The target is ZapA from Gammaproteobacteria, a cell division protein that associates with FtsZ. Its binding site is a largely hydrophobic surface where helices meet beta strands, with charged residues around the rim.

Target sequence: MVTEIATVRVQILGREFPVACPAGQERELEAAAQFVDNRMREIQEKTGNSALERLAVMAALNIAHEHLSDEAKGSDDELKRLADQISATLERLSESETG

The binder is a 63-residue miniprotein with two helices joined by a loop. Starting sequence: MSEEERERLRRRAEFIAMSFALTAAILAEEDGVPGPPITFEKFMAPNPDEALEKFLKFLRDFL

A model of the two together, with the target as the first chain:
């Protein structure tokens, strides 16, 4: 009937981000945030990227793809393609601002 | 499909939606987009594939 919204402050790469969360799911959100943070650090070390937005999106997609591929071997190429697409999109955002 | 398998898919979709909401919140903060905080319910779906589709639509509209 009613969905109450709580704000949870999660830490990603040492920064705090307020995220709206349905009341009662704060623990799950915190666990997801920890998992995302760990993935971002792994990706940062592997790729040398430090752009926060790119790392966050790549980690989220990597995690999602891992869950989708739980029963079958994952598609590393597909994850790479998604990461490249996101990087290109973030670059376009910077360029369009200069208009 | 068993009830346990349906619940597992729901939990996967929920976890994935939470991950997407975190990413969306980071993107919104870095871009300075005004508006209400992003909730993971925006990306909720009956299965992980649909949750991913919602996230890709969000990225297209955001960028």
């Amino acid at each position: 009937m009613v969905t109450e919204i709580a704000t949870v402050r999660v830490q990603i790469l040492g920064r705090e981000f307020p995220v709206a969360c349905p009341a009662g799911q704060e623990r799950e959100l915190e666990a997801a945030a920890q998992f995302v943070d760990n993935r971002m650090r792994e990706i940062q070390e592997k790729t040398g990227n430090s752009a926060l937005e790119r790392l966050a999106v790549m980690a989220a997609l990597n995690i999602a793809h891992e869950h989708l591929s739980d029963e079958a071997k994952g598609s590393d190429d597909e994850l790479k393609r998604l990461a490249d697409q996101i990087s290109a999109t973030l670059e376009r955002l910077s360029e369009s601002e200069t208009g | 499909m068993s009830e346990e398998e349906r619940e597992r898919l729901r939990r996967r979709a929920e976890f994935i939606a939470m991950s997407f909401a975190l990413t969306a919140a980071i993107l919104a903060e870095e871009d300075g987009v005004p508006g209400p905080p992003i909730t993971f319910e925006k990306f909720m779906a009956p299965n992980p594939d649909e949750a991913l589709e919602k996230f890709l639509k969000f990225l297209r509209d955001f960028l």

The structures and effects on binding described here are a model's presumably reasonable guesses, and none has been measured. Each design makes one or more swaps in the baseline, the best binder so far, and only a design that improves on it is carried forward. Swaps are always in the binder, and target residues are marked as ZapA's.

The first design combines M18Y, L22D and I38F, and its predicted binding is impaired. In the baseline, L22 sits among ZapA's V10, V19, L29, A32 and A33, M18 lies against ZapA's E28, L29 and A32, and I38 is peripheral. The variant cannot be placed reliably. Burying aspartate's charge among hydrophobic groups is a likely cause, though the swaps cannot be separated.

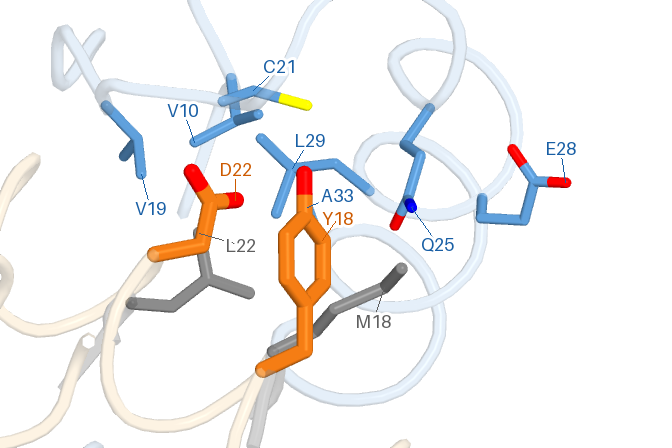
L22D and M18Y, laid onto the baseline pose near ZapA's V10, V19, E28 and L29, with old side chains gray, new ones orange and target residues blue. Here and below, any dashes link polar atoms that lie close in one sampled model; some don't hold up in repeat predictions, and the text doesn't count them.

Together, F15M, A25M and F55I are predicted to make the binder hold ZapA less well. Beforehand, F15 on the first helix meets ZapA's A32, F35 and H67, A25 grazes a target strand, and F55 on the second helix touches ZapA's L61. No dependable pose emerges afterward, so the loss of two broad aromatic faces is only a plausible explanation.

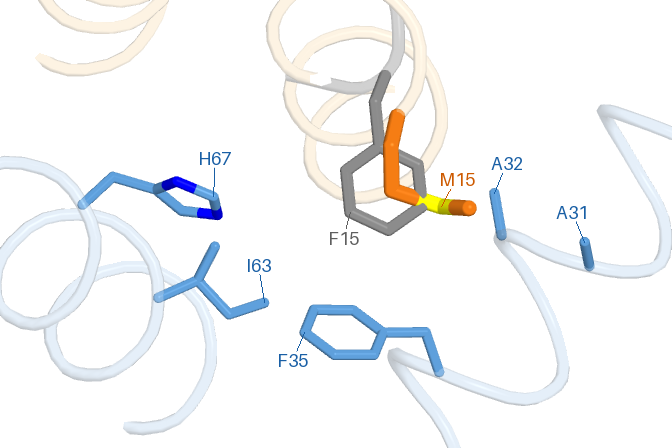
F15M beside ZapA's A32, F35, I63 and H67.

With F15Y and L59Y, the complex is expected to form less readily. Tyrosine adds a hydroxyl to the ring lying against ZapA's F35 and H67, and adds bulk where L59 only brushes ZapA's V57. Either might be hard to accommodate, but the resulting arrangement is too uncertain to tell.

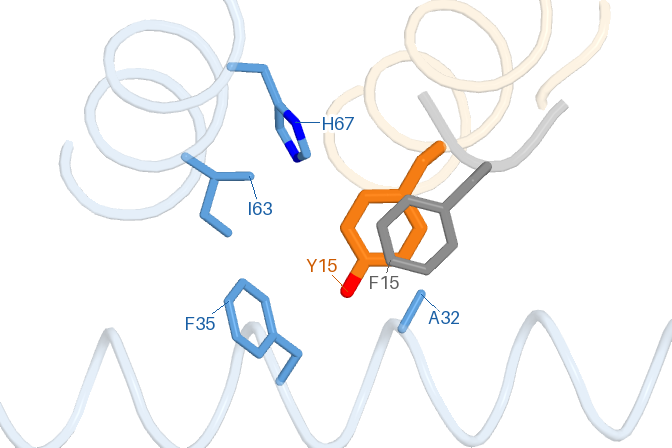
F15Y with ZapA's A32, F35, I63 and H67.

In modelled binding, the L22Q variant is impaired. It has no trustworthy placement, and here a single swap is responsible. Glutamine is close to leucine in size, but its amide needs hydrogen-bond partners that ZapA's surrounding valine, leucine and alanine side chains cannot supply. This suggests that polarity is unwelcome here even without a charge.

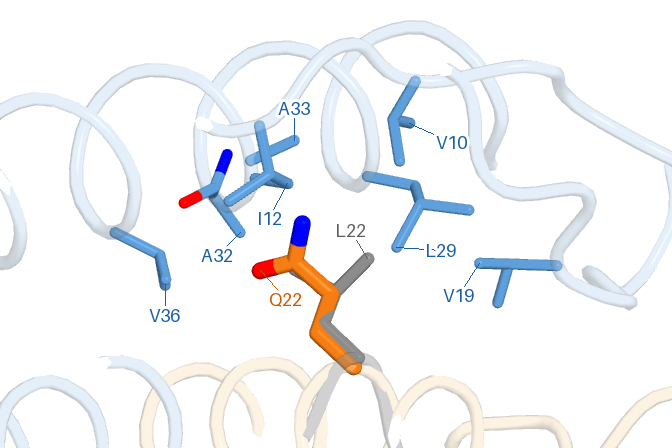
L22Q, laid onto the baseline pose among ZapA's V10, V19, L29 and A33.

F40P makes no real difference to predicted binding. In the binder's loop, phenylalanine rests against ZapA's P22 and Q25, while proline meets ZapA's C21 and P22. The binder's L52 also picks up ZapA's I86. The loop apparently can do without this aromatic ring.

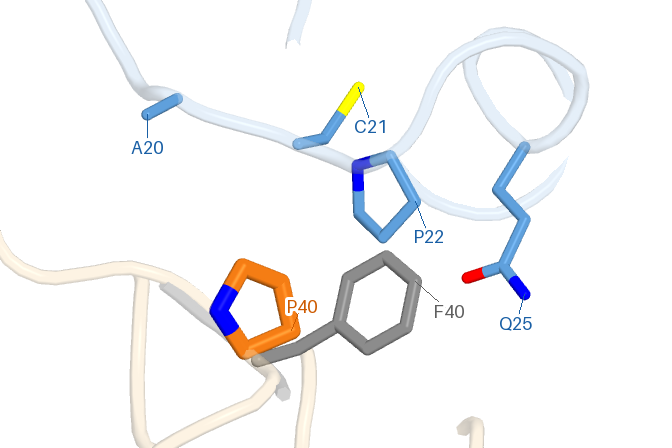
F40P next to ZapA's C21, P22 and Q25.

Upon A25S, the complex is predicted to form far more readily, and this design becomes the baseline. Alanine skims ZapA's P18 and V19, and serine only skims the latter, so the local contacts do not explain so large a gain. Elsewhere, the binder's T39 gains ZapA's C21 and P22, while D31 comes near the like-charged E97 of ZapA. A small polar group may simply suit the strand edge.

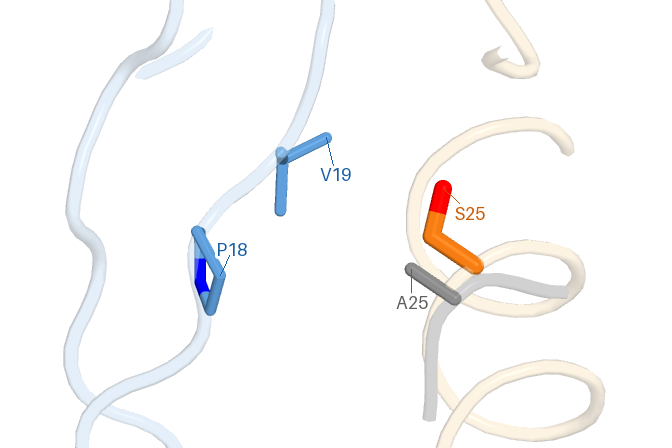
A25S alongside ZapA's P18 and V19.

Computed binding is greatly impaired in the design with M18I, T39W and L63T. In the baseline, M18 lies along ZapA's Q25, E28, L29 and A32, T39 follows ZapA's A20 to P22, and the terminal L63 meets ZapA's T89, L90 and L93. Three separate patches change at once and no reliable pose remains, so the blame cannot be assigned.

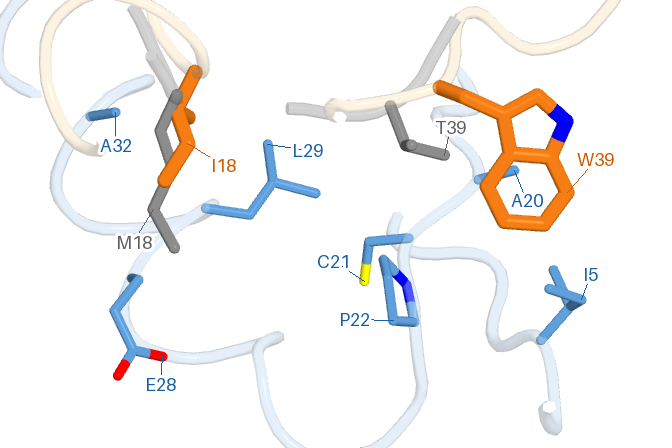
M18I and T39W near ZapA's A20, P22, E28 and L29.

L22I leaves the binder gripping ZapA about as well in the model. Leucine contacts ZapA's V19, A33 and V36 in this baseline, whereas isoleucine reaches ZapA's V10, I12, L29, A32, A33 and V36. The binder's S25 gains a hydrogen bond to the backbone of ZapA's P18, but T39 loses its added contacts. The pocket seems to accept either hydrophobic shape, and more contacts need not mean a better design.

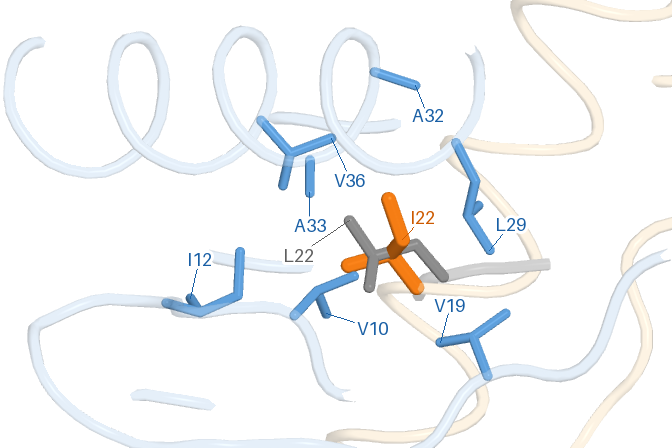
L22I among ZapA's V10, I12, L29, A33 and V36.

After E41R, the complex is expected to form far less readily. Both side chains touch ZapA's P22 from the binder's loop. T39 loses ZapA's C21, yet D31 also moves away from like charges, which ought to help. The charge reversal may disturb the loop, but the contacts leave the size of the loss unexplained.

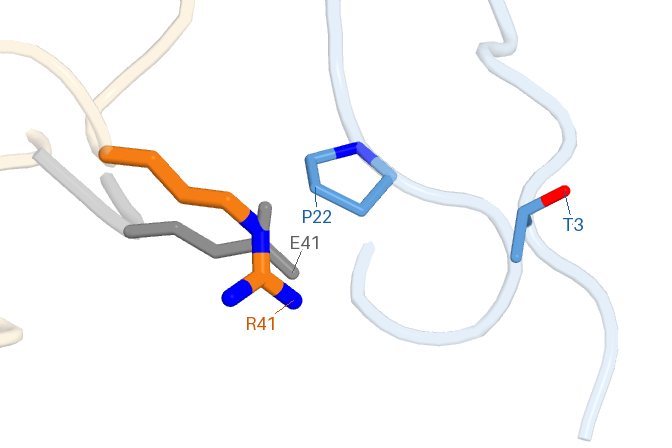
E41R near ZapA's T3 and P22.

For the design with F40K and L63E, predicted binding is essentially unchanged. K40 keeps ZapA's Q25 but loses its P22, and E63 trades leucine's nonpolar contacts for a salt bridge with ZapA's R92. The binder's T23 also loses a hydrogen bond to the backbone of ZapA's A56. Gains and losses may cancel.

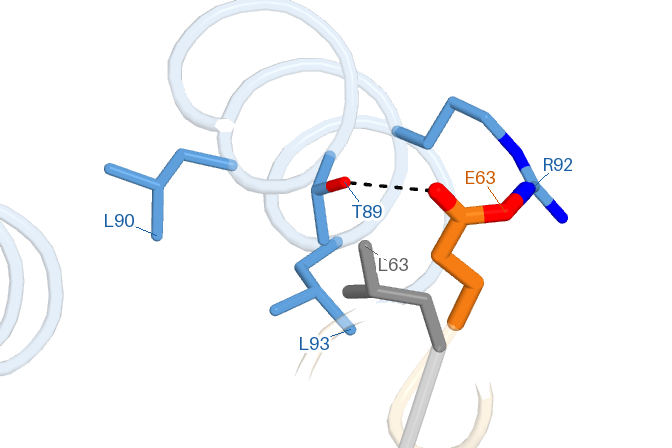
L63E beside ZapA's T89, L90, R92 and L93.

S19V with D31R is predicted to make the binder hold ZapA better, and both join A25S in the baseline. On the first helix, serine hardly reaches ZapA's V36, A60 and I63, while valine nestles against them. Aspartate sits near ZapA's acidic E53 and E97, while arginine forms a salt bridge with that E53. Filling a hydrophobic gap and turning repulsion into attraction are both plausible benefits, though neither is tested alone.

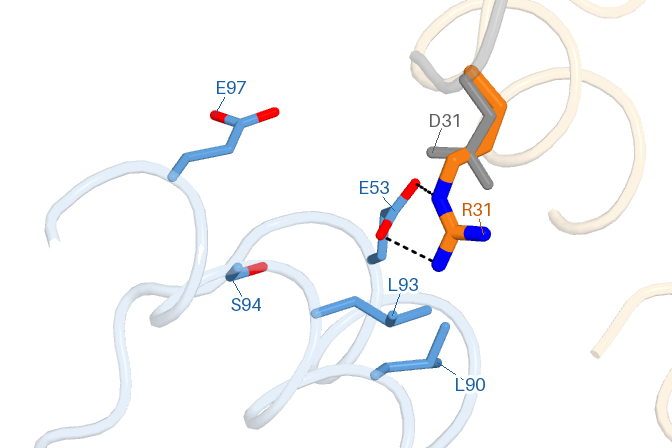
D31R with ZapA's E53, L93 and E97.

With F20Y, E30F and D49T, the modelled complex forms about as readily. Y20 keeps ZapA's A64 but loses its A60. F30 lies against ZapA's R15 in place of a salt bridge to it, and T49 gives up hydrogen bonds to ZapA's S69. These polar links may be worth little overall, as is common where water competes for them.

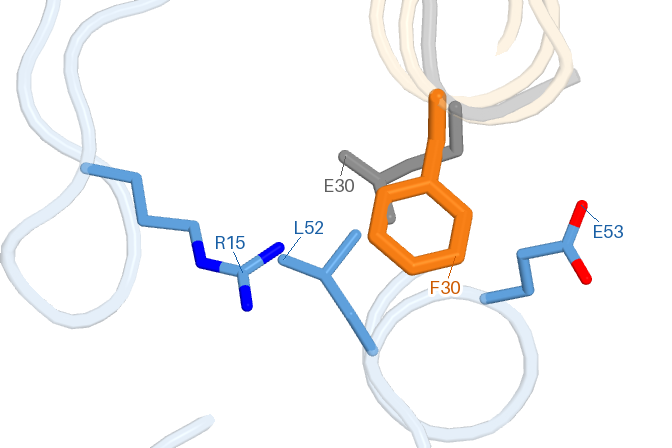
E30F near ZapA's R15, L52 and E53, with the old binder laid onto the new pose.

The E30I variant shows little change in expected binding. Isoleucine drops the salt bridge with ZapA's R15, retains ZapA's L52 and E53, and adds its F17. This single swap suggests that the bridge is dispensable, at least when nonpolar contact replaces it.

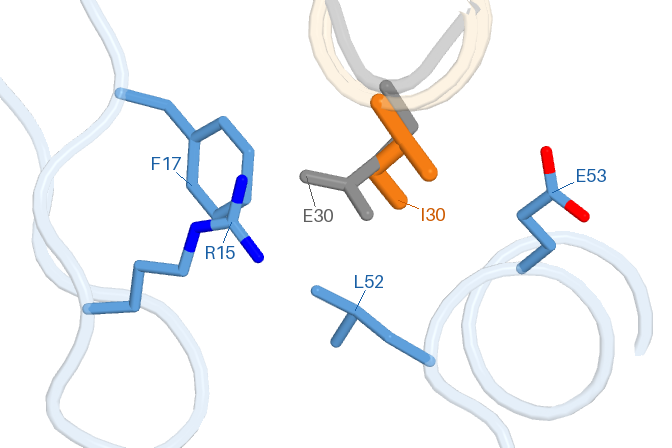
E30I among ZapA's R15, F17, L52 and E53.

L52M and F55W, both on the second helix, weaken the binder's predicted hold. M52 keeps ZapA's L68 and exchanges its L79 for L61. F55 spans ZapA's A60 and L61, but W55 retains only the alanine. The larger ring may fit poorly, although the more flexible methionine could also contribute.

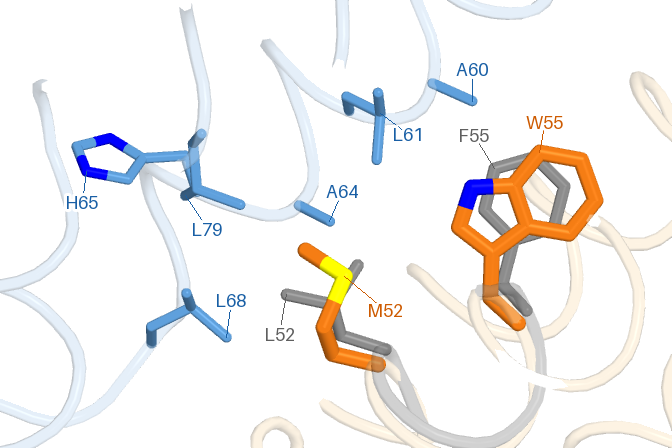
L52M and F55W near ZapA's A60, L61, L68 and L79.

Upon E14R, E29K and D49A, the complex is computed to form about as readily. Where E14 scarcely meets ZapA's Q25, R14 hydrogen-bonds to it and forms a salt bridge with ZapA's E28. K29 rests on ZapA's F17 as glutamate does, presumably through its carbon chain, and A49 loses the bonds to ZapA's S69. Rearranging these polar contacts brings no net benefit.

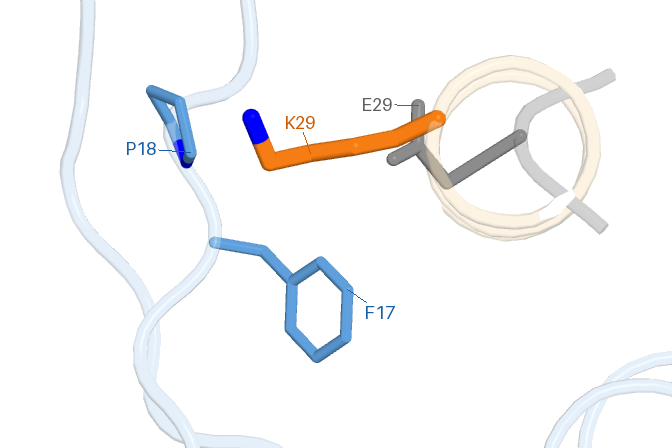
E29K beside ZapA's F17 and P18.

Predicted binding is impaired in the design with F20V, I26V and L63R. F20 covers ZapA's A60 and A64, but V20 only grazes the former. V26 no longer reaches ZapA's I12, and R63 finds no stable partner in place of ZapA's T89 and L90. Each swap removes nonpolar contact, which probably accounts for their combined cost.

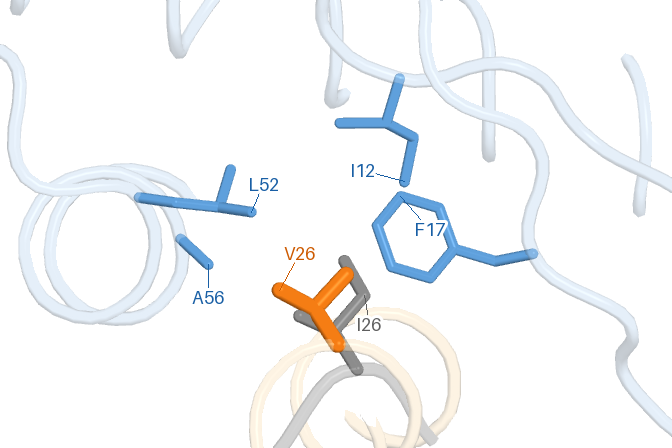
I26V among ZapA's I12, F17, L52 and A56.

I16L, L22I and F40V together are predicted to make the binder engage ZapA better, and all are kept. L16 adds ZapA's I63 to its A64 and H67. I22 exchanges ZapA's V10 and V19 for its I12 and V36. V40 leaves ZapA's P22 and Q25 for its C21 and L29, and forms a backbone-to-backbone hydrogen bond with ZapA's A20. The binder's S25 also bonds to the backbone of ZapA's P18. Since L22I alone is neutral on an earlier baseline, the gain may come from the other swaps or from the combination.

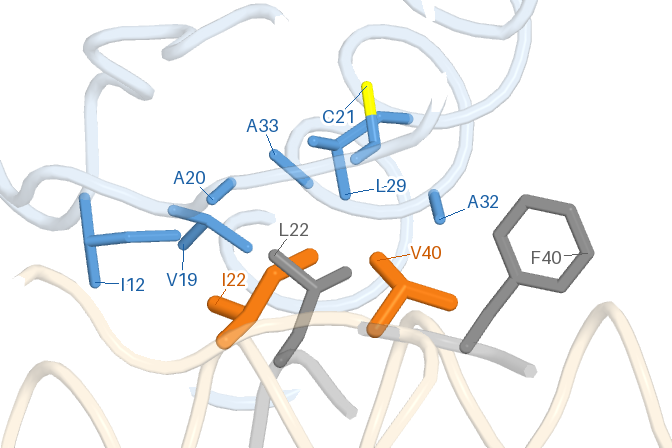
L22I and F40V with ZapA's I12, A20, C21 and L29.

This design is the best overall, and its predicted binding is far better than that of the start. It carries I16L, S19V, L22I, A25S, D31R and F40V, and its interface is modelled with confidence.

Final sequence: MSEEERERLRRRAEFLAMVFAITASILAEERGVPGPPITVEKFMAPNPDEALEKFLKFLRDFL

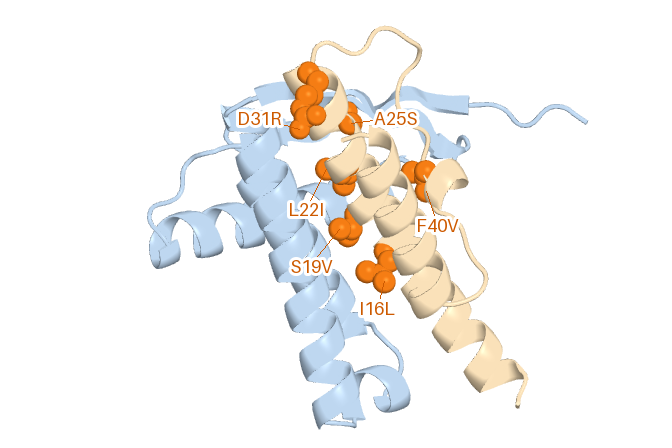
The final complex, with ZapA pale blue, the binder pale orange and the side chains that differ from the start as orange spheres.

The predictions favor a binder whose first helix presents a continuous hydrophobic face to ZapA. That means aliphatic side chains at binder positions 16, 19 and 26, and leucine or isoleucine at 22. Phenylalanine at 15 and an aromatic ring at 20 appear worth keeping, as do M18 and the second helix's L52 and F55, though that evidence comes from combined swaps. Around this core, the favored design places serine at 25 by the target's strand edge, arginine at 31 opposite ZapA's E53, and a loop whose backbone pairs with ZapA's A20.

Binder positions 14, 29, 30, 40 and 49 appear to tolerate quite different side chains, and a new salt bridge does not guarantee a gain. The predictions argue against a polar or charged residue at 22, arginine at 41, and trimming several of the large hydrophobic side chains that cover the site.